Client: My target is Immunity protein 8, from Gammaproteobacteria. What kind of site does it offer my nanobody?

Target sequence: MNIELLGISSDQLEPSDSGYPEDFENFDVLIELDLCFENHQADSVFFEFYVASPNAVSCRPINCFSPPTLVIEEFDWNVIKNRVAKLLVHANGSNSWTDVATKLSGQIRPVNLSCFPW

Starting nanobody: EVQLLESGGGEVQPGGSLRLSCAASGFFVDFSAMSWYRQAPGKQREWVSTIYMTGSARYAESVKGRFTISRDNAKNTLYLQMSSLRAEDTAVYYCAKYSFSSRGPPGNRQRYWGQGTLVTVKP

Backbone model:
């Protein structure tokens, strides 16, 4: 089954689906995705990843596991949307959310991991 | 503030065509799934079509081959091109924007609705 993107947003931005950080060259923003299998919009699952500038990544705490992050020099919703669309193609043909999460591991992750068998 | 304003409804003869528009403000139409729904008198609101952020489109079986959903990102507008209209297509048509928050109380997935535009297909 193909993966469809219902929405993309960040609670750190205003508006959450079209706003920009105050400094679009220095940011570290959590992006949330709502994904569904085609024709299964009612059974959608939230995924997340960070979008960060190189400088913001260099300022993250050391000795911590890094979360999934897309590094871009300037915050740009079109760049983010296009990279997500390209990424989701790699999960096409999946038969379960576990399979999707496995295929996209390291690049995006499910929100609320306690609801998945891992 | 999210606002959706439908237009383009009217009366048409069977077999005719109409193009509905949904002017959006407060968000970008290609940054969420956008849908058309319709509600005939005395019936529940029913799904007609969805265009996903990826550009893929889906249609209810009753409208496949006759209706085409599209968007114009520069005008921030969603469209429904309707052709080969039938009496059973008579309804108020609503534009809907998908919205969500991954955190928060129940109802963290919802739709914003426009006010609707009436399409009447004469018997």
């Amino acid at each position: 089954m193909n993966i469809e993107l219902l929405g993309i947003s960040s609670d750190q931005l205003e508006p959450s689906d079209s706003g920009y950080p105050e400094d679009f060259e220095n940011f570290d923003v959590l992006i949330e995705l709502d994904l569904c299998f085609e024709n299964h919009q009612a059974d959608s699952v939230f995924f997340e990843f960070y979008v960060a500038s190189p400088n913001a990544v260099s300022c993250r705490p050391i000795n911590c596991f890094s979360p999934p992050t897309l590094v871009i020099e300037e915050f740009d919703w079109n760049v983010i949307k296009n990279r997500v669309a390209k990424l989701l193609v790699h999960a096409n043909g999946s038969n379960s959310w576990t399979d999707v999460a496995t295929k996209l591991s390291g690049q995006i992750r499910p929100v609320n991991l306690s609801c998945f068998p891992w | 503030e999210v606002q959706l304003l439908e237009s383009g409804g009217g009366e048409v003869q069977p077999g005719g065509s109409l193009r509905l528009s949904c002017a959006a403000s407060g968000f970008f139409v290609d940054f969420s799934a956008m849908s058309w729904y319709r509600q005939a008198p005395g019936k529940q609101r029913e799904w007609v079509s969805t265009i996903y952020m990826t550009g893929s489109a889906r249609y209810a079986e009753s409208v496949k081959g006759r209706f085409t959903i599209s968007r114009d990102n520069a005008k921030n507008t969603l469209y429904l091109q309707m052709s080969s209209l039938r009496a059973e297509d008579t309804a108020v048509y609503y534009c809907a924007k998908y919205s969500f928050s991954s955190r928060g109380p129940p109802g963290n997935r919802q739709r914003y609705w426009g006010q609707g535009t009436l399409v009447t297909v004469k018997p």

Consultant: The modelled site spans several strands, a neighbouring helix and nearby loops. Every structure and outcome here is computed, not measured. Numbering runs sequentially along each chain rather than following an antibody scheme.

Client: Assuming the binder is built with Tyr52Asp, does it beat the starting design?

Consultant: Probably not; it is predicted to fall far short. Tyr52, in CDR2, rests against the target's Glu4 and Leu6, while the aspartate design has no reliable binding arrangement. Aspartate likely uncovers the leucine and brings a negative charge near the glutamate. The start remains the running best.

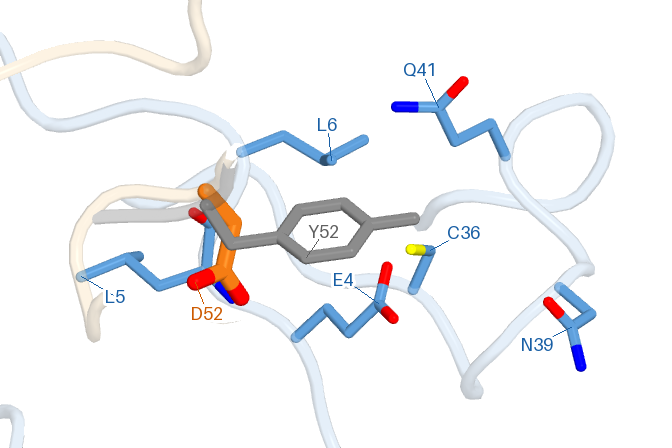
Tyr52Asp near target Glu4 and Leu6, with the old side chain gray, the new one orange and target residues blue. In every panel, a dashed line is a polar contact in that particular model; only those that persist from model to model count as bonds in the text.

Client: Is Tyr52Thr together with Ser101Asp an improvement or a regression?

Consultant: A large predicted regression, with no dependable pose. Threonine probably cannot replace the ring's contact with target Glu4 and Leu6. Ser101, in CDR3, only grazes target Asp11 and Phe46, but an aspartate there might repel Asp11, so either mutation could contribute.

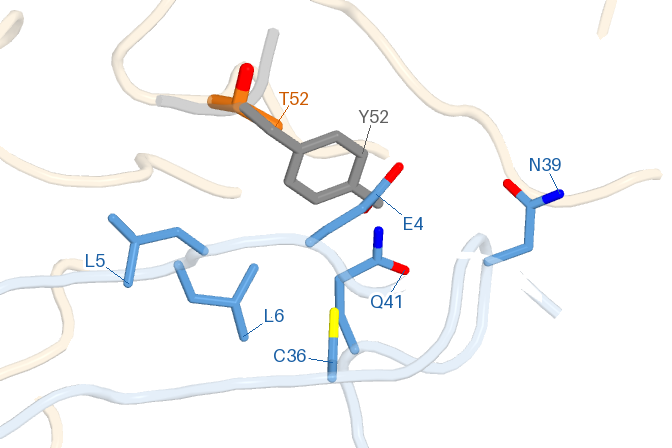
Tyr52Thr beside target Glu4, Leu6 and Cys36.

Client: True or false: with Phe100Thr, the binder no longer binds as well as the running best.

Consultant: True, it is expected to bind less well. Phe100, in CDR3, lies across target Gly7, Ile8, Ser9, Glu32, Leu33, Asp34 and Phe46. The threonine design cannot be placed with confidence, and its small side chain presumably leaves much of that patch bare.

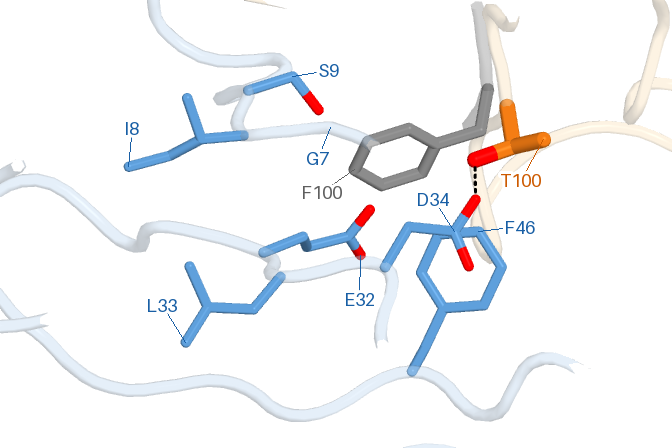
Phe100Thr among target Gly7, Ile8, Glu32 and Phe46.

Client: Is binding lost with Ser56Lys?

Consultant: Yes, predicted binding declines sharply. Ser56, in CDR2, hydrogen-bonds to target Glu4. Lysine might seem a natural partner for that acid, yet no convincing complex emerges. Its length may be hard to accommodate here, whatever its charge.

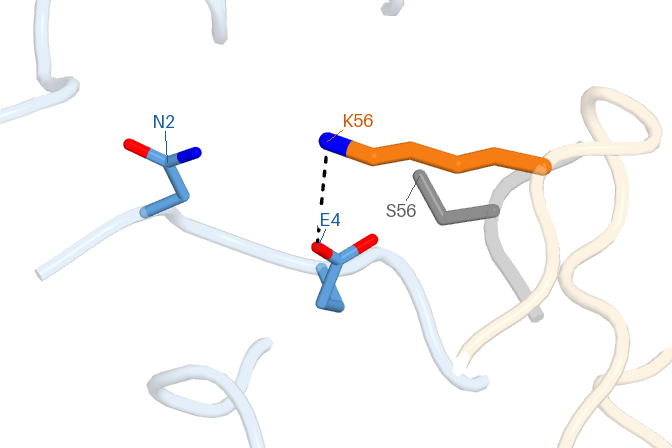
Ser56Lys with target Asn2 and Glu4.

Client: Would a Met53Asn design outdo the running best?

Consultant: Probably not; it is computed to be far weaker. Met53, in CDR2, forms a backbone hydrogen bond with target Leu5 and nestles against Leu5, Gly7, Ile8 and Lys81. Asparagine's placement is uncertain, but a short, polar group seems a poor substitute for a flexible, hydrophobic one.

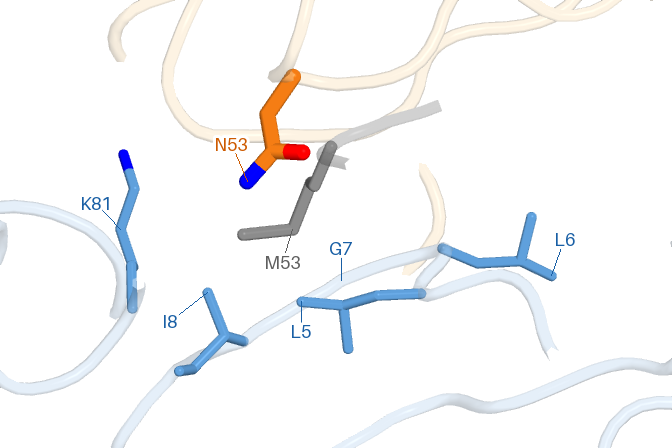
Met53Asn near target Leu5, Gly7, Ile8 and Lys81.

Client: In terms of binding, is Phe100Ile a step forward or back?

Consultant: A long step back in the predictions, leaving no trustworthy pose. Isoleucine is hydrophobic too, so that property alone appears insufficient. A branched side chain probably cannot lie over the target's strands as the flat ring does.

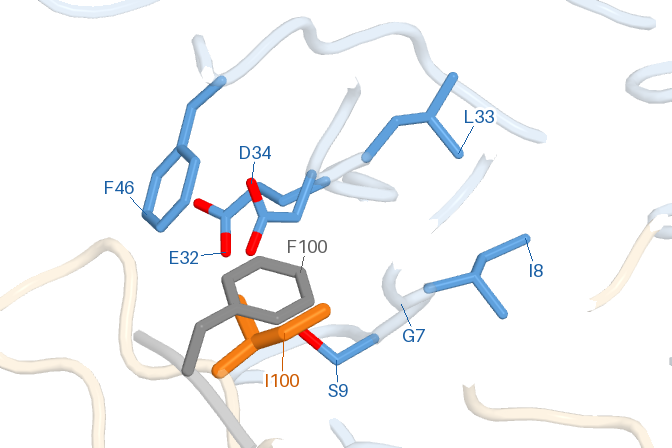
Phe100Ile with target Gly7, Ser9, Leu33 and Phe46.

Client: True or false: Asp30Gly weakens binding relative to the running best.

Consultant: True, and the predicted loss is large. Asp30, in CDR1, makes a salt bridge with target Lys81. Glycine cannot supply that charge and may also loosen the loop. Without a settled structure for this design, I cannot separate those explanations.

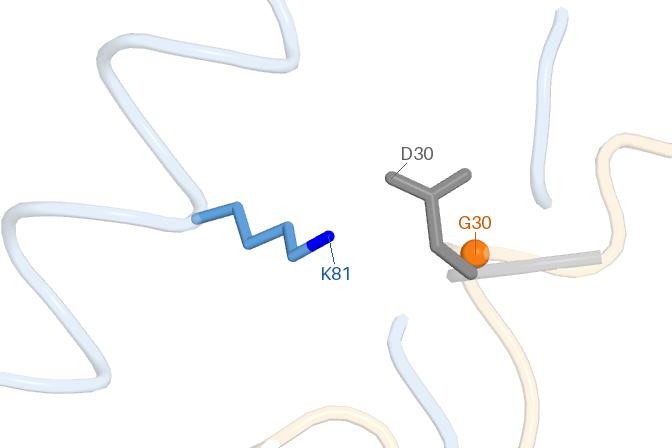
Asp30Gly beside target Lys81.

Client: Is binding lost when Phe100His comes with Arg111Leu?

Consultant: Yes, modelled binding declines, and the pose is uncertain. Histidine keeps a ring, but a smaller, more polar one that may suit Phe100's patch less well. Arg111, also in CDR3, merely brushes target Gln41, though its replacement could still matter.

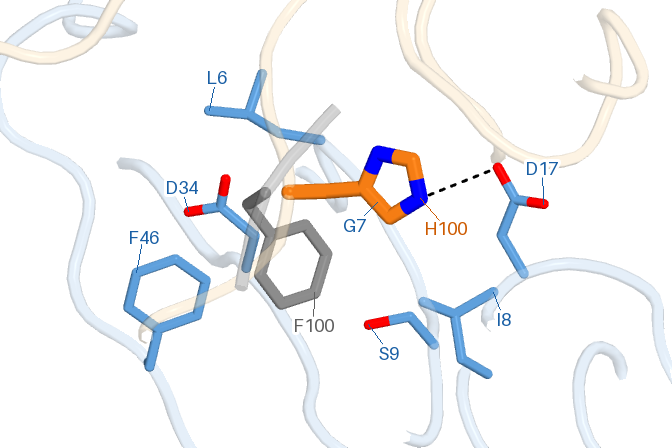
Phe100His near target Gly7, Ile8, Asp34 and Phe46.

Client: Suppose a design carries Ala33Met and Phe100Trp. Does it beat the running best?

Consultant: Probably not; it is expected to trail badly. Ala33, in CDR1, touches target Leu6, and their backbones share a hydrogen bond. Both mutations add bulk where the partners already meet closely. Crowding is plausible, but there is no reliable complex to show where.

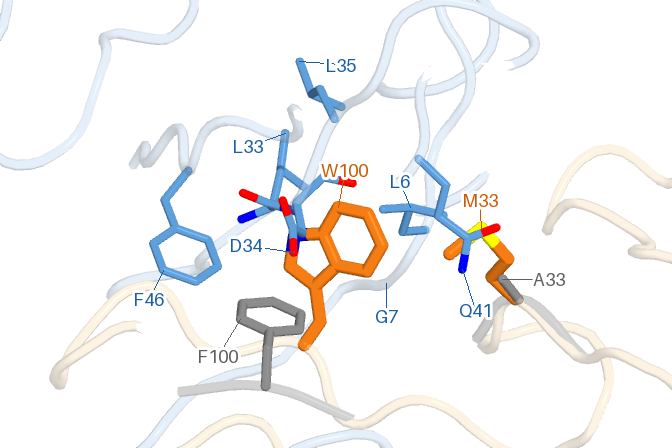
Ala33Met and Phe100Trp laid onto the earlier design's pose, with target Leu6, Gly7, Asp34 and Phe46.

Client: Is Arg58Asn an improvement or a regression?

Consultant: An improvement in predicted binding. This CDR2 position trades a salt bridge with target Glu38 for contact with Asn39. Elsewhere, binder Thr50 gains a hydrogen bond to target Gln41, and binder Phe31 and Arg103 reach target Asn78 and Asp11, respectively, while binder Phe28 leaves target Ser18. The shorter side chain may let the interface settle more comfortably. This design becomes the running best.

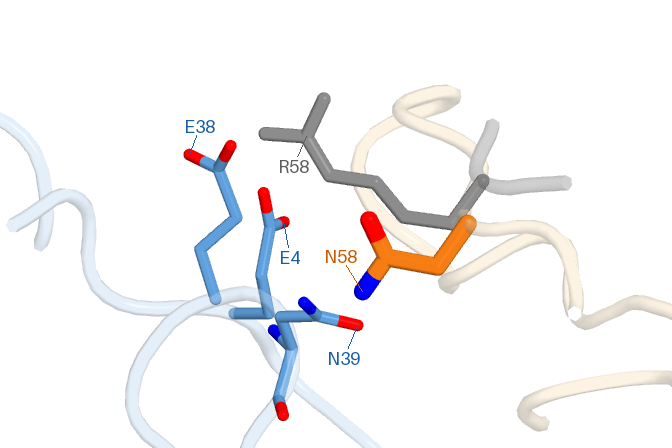
Arg58Asn with target Glu4, Glu38 and Asn39.

Client: True or false: adding Ser56Gly and Gly107Ser makes it bind less well.

Consultant: False; it is predicted to bind better. Gly56 gives up the hydrogen bond to target Glu4 and scarcely meets it, while Ser107, in CDR3, turns a glancing contact with target Phe46 into a closer one. Binder Arg103 loses its contact with target Asp11. Neither mutation can take sole credit, but the serine's hydrogen bond looks dispensable, which fits bulk being lysine's problem at 56. Both mutations carry forward.

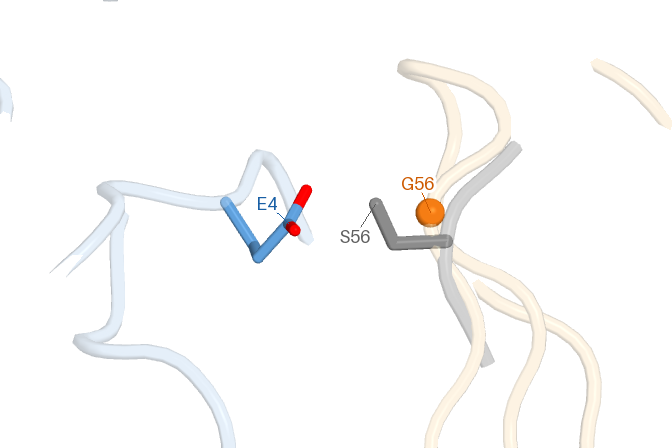
Ser56Gly beside target Glu4.

Client: Does Thr54Leu cost any binding?

Consultant: No, it brings a large predicted gain. Thr54, in CDR2, hydrogen-bonds to target Glu4, whereas leucine sits against Leu5 on the target's strand and Lys81 and Ala85 on its helix. Covering that nonpolar surface, which can include lysine's hydrocarbon stem, probably outweighs the lost bond.

Binder Asp30 also gains a backbone hydrogen bond to target Lys81, and binder Tyr52 a hydrogen bond to target Gln41. One possible cost is that the binder's framework Arg71 now lies near the similarly charged Lys81. Leu54 joins the running best.

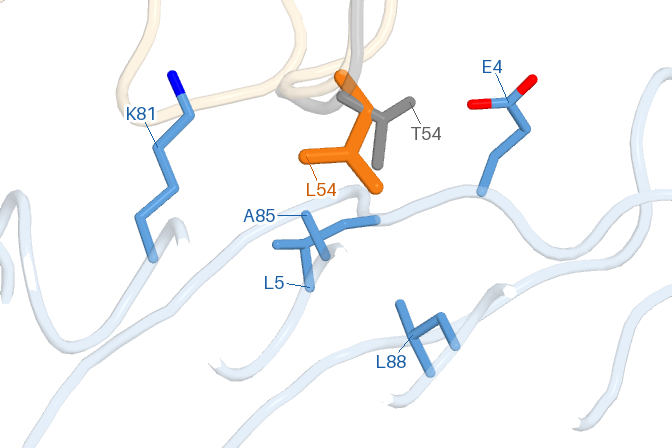
Thr54Leu among target Glu4, Leu5, Lys81 and Ala85.

Client: If Met53Val is built into that design, does it come out ahead?

Consultant: Probably not; its computed binding falls short. Valine keeps the backbone bond to target Leu5 and contacts with Leu5, Leu6 and Gly7, but no longer reaches Ile8 or Lys81. Binder Phe31 picks up Ile8, including a backbone bond, while losing target Asn78, and binder Trp47 and Thr50 lose their packing against target Gln41. Methionine's reach seems to matter, and it stays.

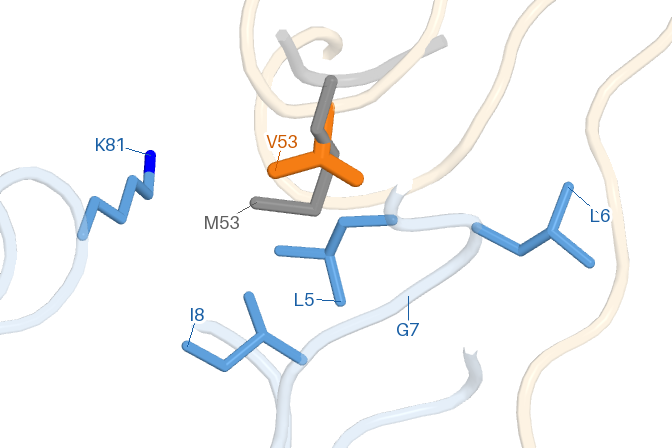
Met53Val with target Leu5, Leu6, Ile8 and Lys81.

Client: Is Met53Thr with Lys97Arg better or worse than the running best?

Consultant: Worse, by prediction. Threonine keeps the backbone pairing and adds hydrogen bonds to the backbone of target Leu5 and Leu6, but its packing shrinks to Leu5 alone. The surrounding contacts shift as they do with valine. In CDR3, Arg97 preserves lysine's salt bridge with target Asp17, so lost packing at 53 is the likelier cause, although the pair doesn't isolate it. Neither mutation is kept.

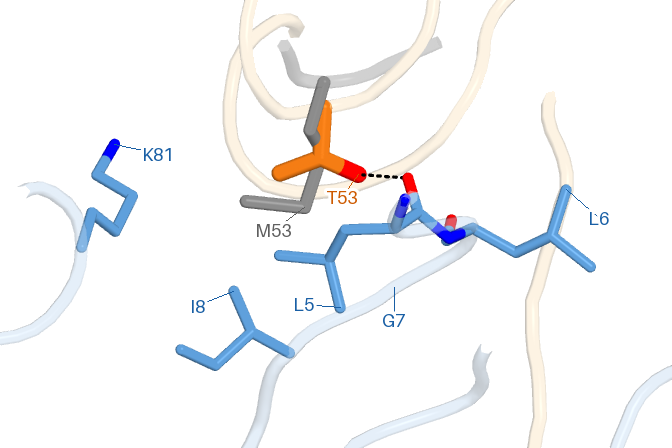
Met53Thr near target Leu5, Leu6, Gly7 and Ile8.

Client: True or false: with Phe100Tyr, binding falls below that of the running best.

Consultant: True, far below in the predictions. Tyrosine retains target Asp34 and Phe46 but loses Gly7, Ile8, Ser9, Glu32 and Leu33. Binder Arg109 also loses its salt bridge with target Asp34 and its packing against Ser44, and binder Met53 parts from target Lys81. The added hydroxyl probably finds no room and displaces the ring, disturbing other contacts. Phe100 stays.

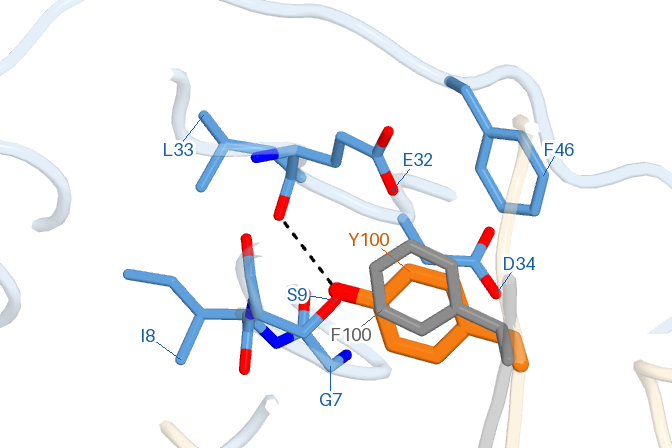
Phe100Tyr among target Gly7, Glu32, Asp34 and Phe46.

Client: Which design is best overall?

Consultant: The one combining Thr54Leu, Ser56Gly, Arg58Asn and Gly107Ser. It is predicted to bind far better than the start, with a confidently modelled interface.

Its sequence: EVQLLESGGGEVQPGGSLRLSCAASGFFVDFSAMSWYRQAPGKQREWVSTIYMLGGANYAESVKGRFTISRDNAKNTLYLQMSSLRAEDTAVYYCAKYSFSSRGPPSNRQRYWGQGTLVTVKP

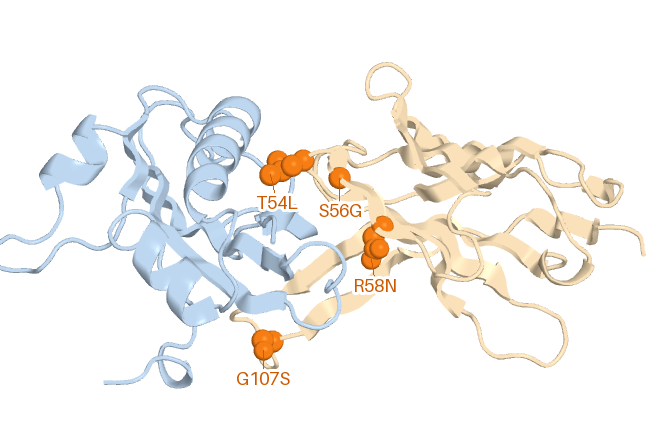
The whole final complex, with the target pale blue, the binder pale orange and side chains that differ from the start as orange spheres.

Client: So what does this target want from a binder?

Consultant: The predictions favor closely fitted hydrophobic side chains: phenylalanine at binder position 100 across the strands, tyrosine at 52 over target Leu6, a long methionine at 53, and leucine at 54 bridging strand and helix. They also favor aspartate at 30 facing target Lys81, asparagine over arginine at 58, and Gly56 together with Ser107.

Around these, the modelled interface pairs the backbones of binder Ala33 and Met53 with target Leu6 and Leu5. The target's acids find partners in CDR3: Asp17 with Lys97, Glu32 and Glu48 with Arg103, and Asp34 with Tyr98 and Arg109.

The predictions argue against shortening 52 or 53, putting glycine at 30 or lysine at 56, and replacing Phe100, even with a close aromatic relative. At this site, an individual hydrogen bond or salt bridge can be worth giving up for a better fit.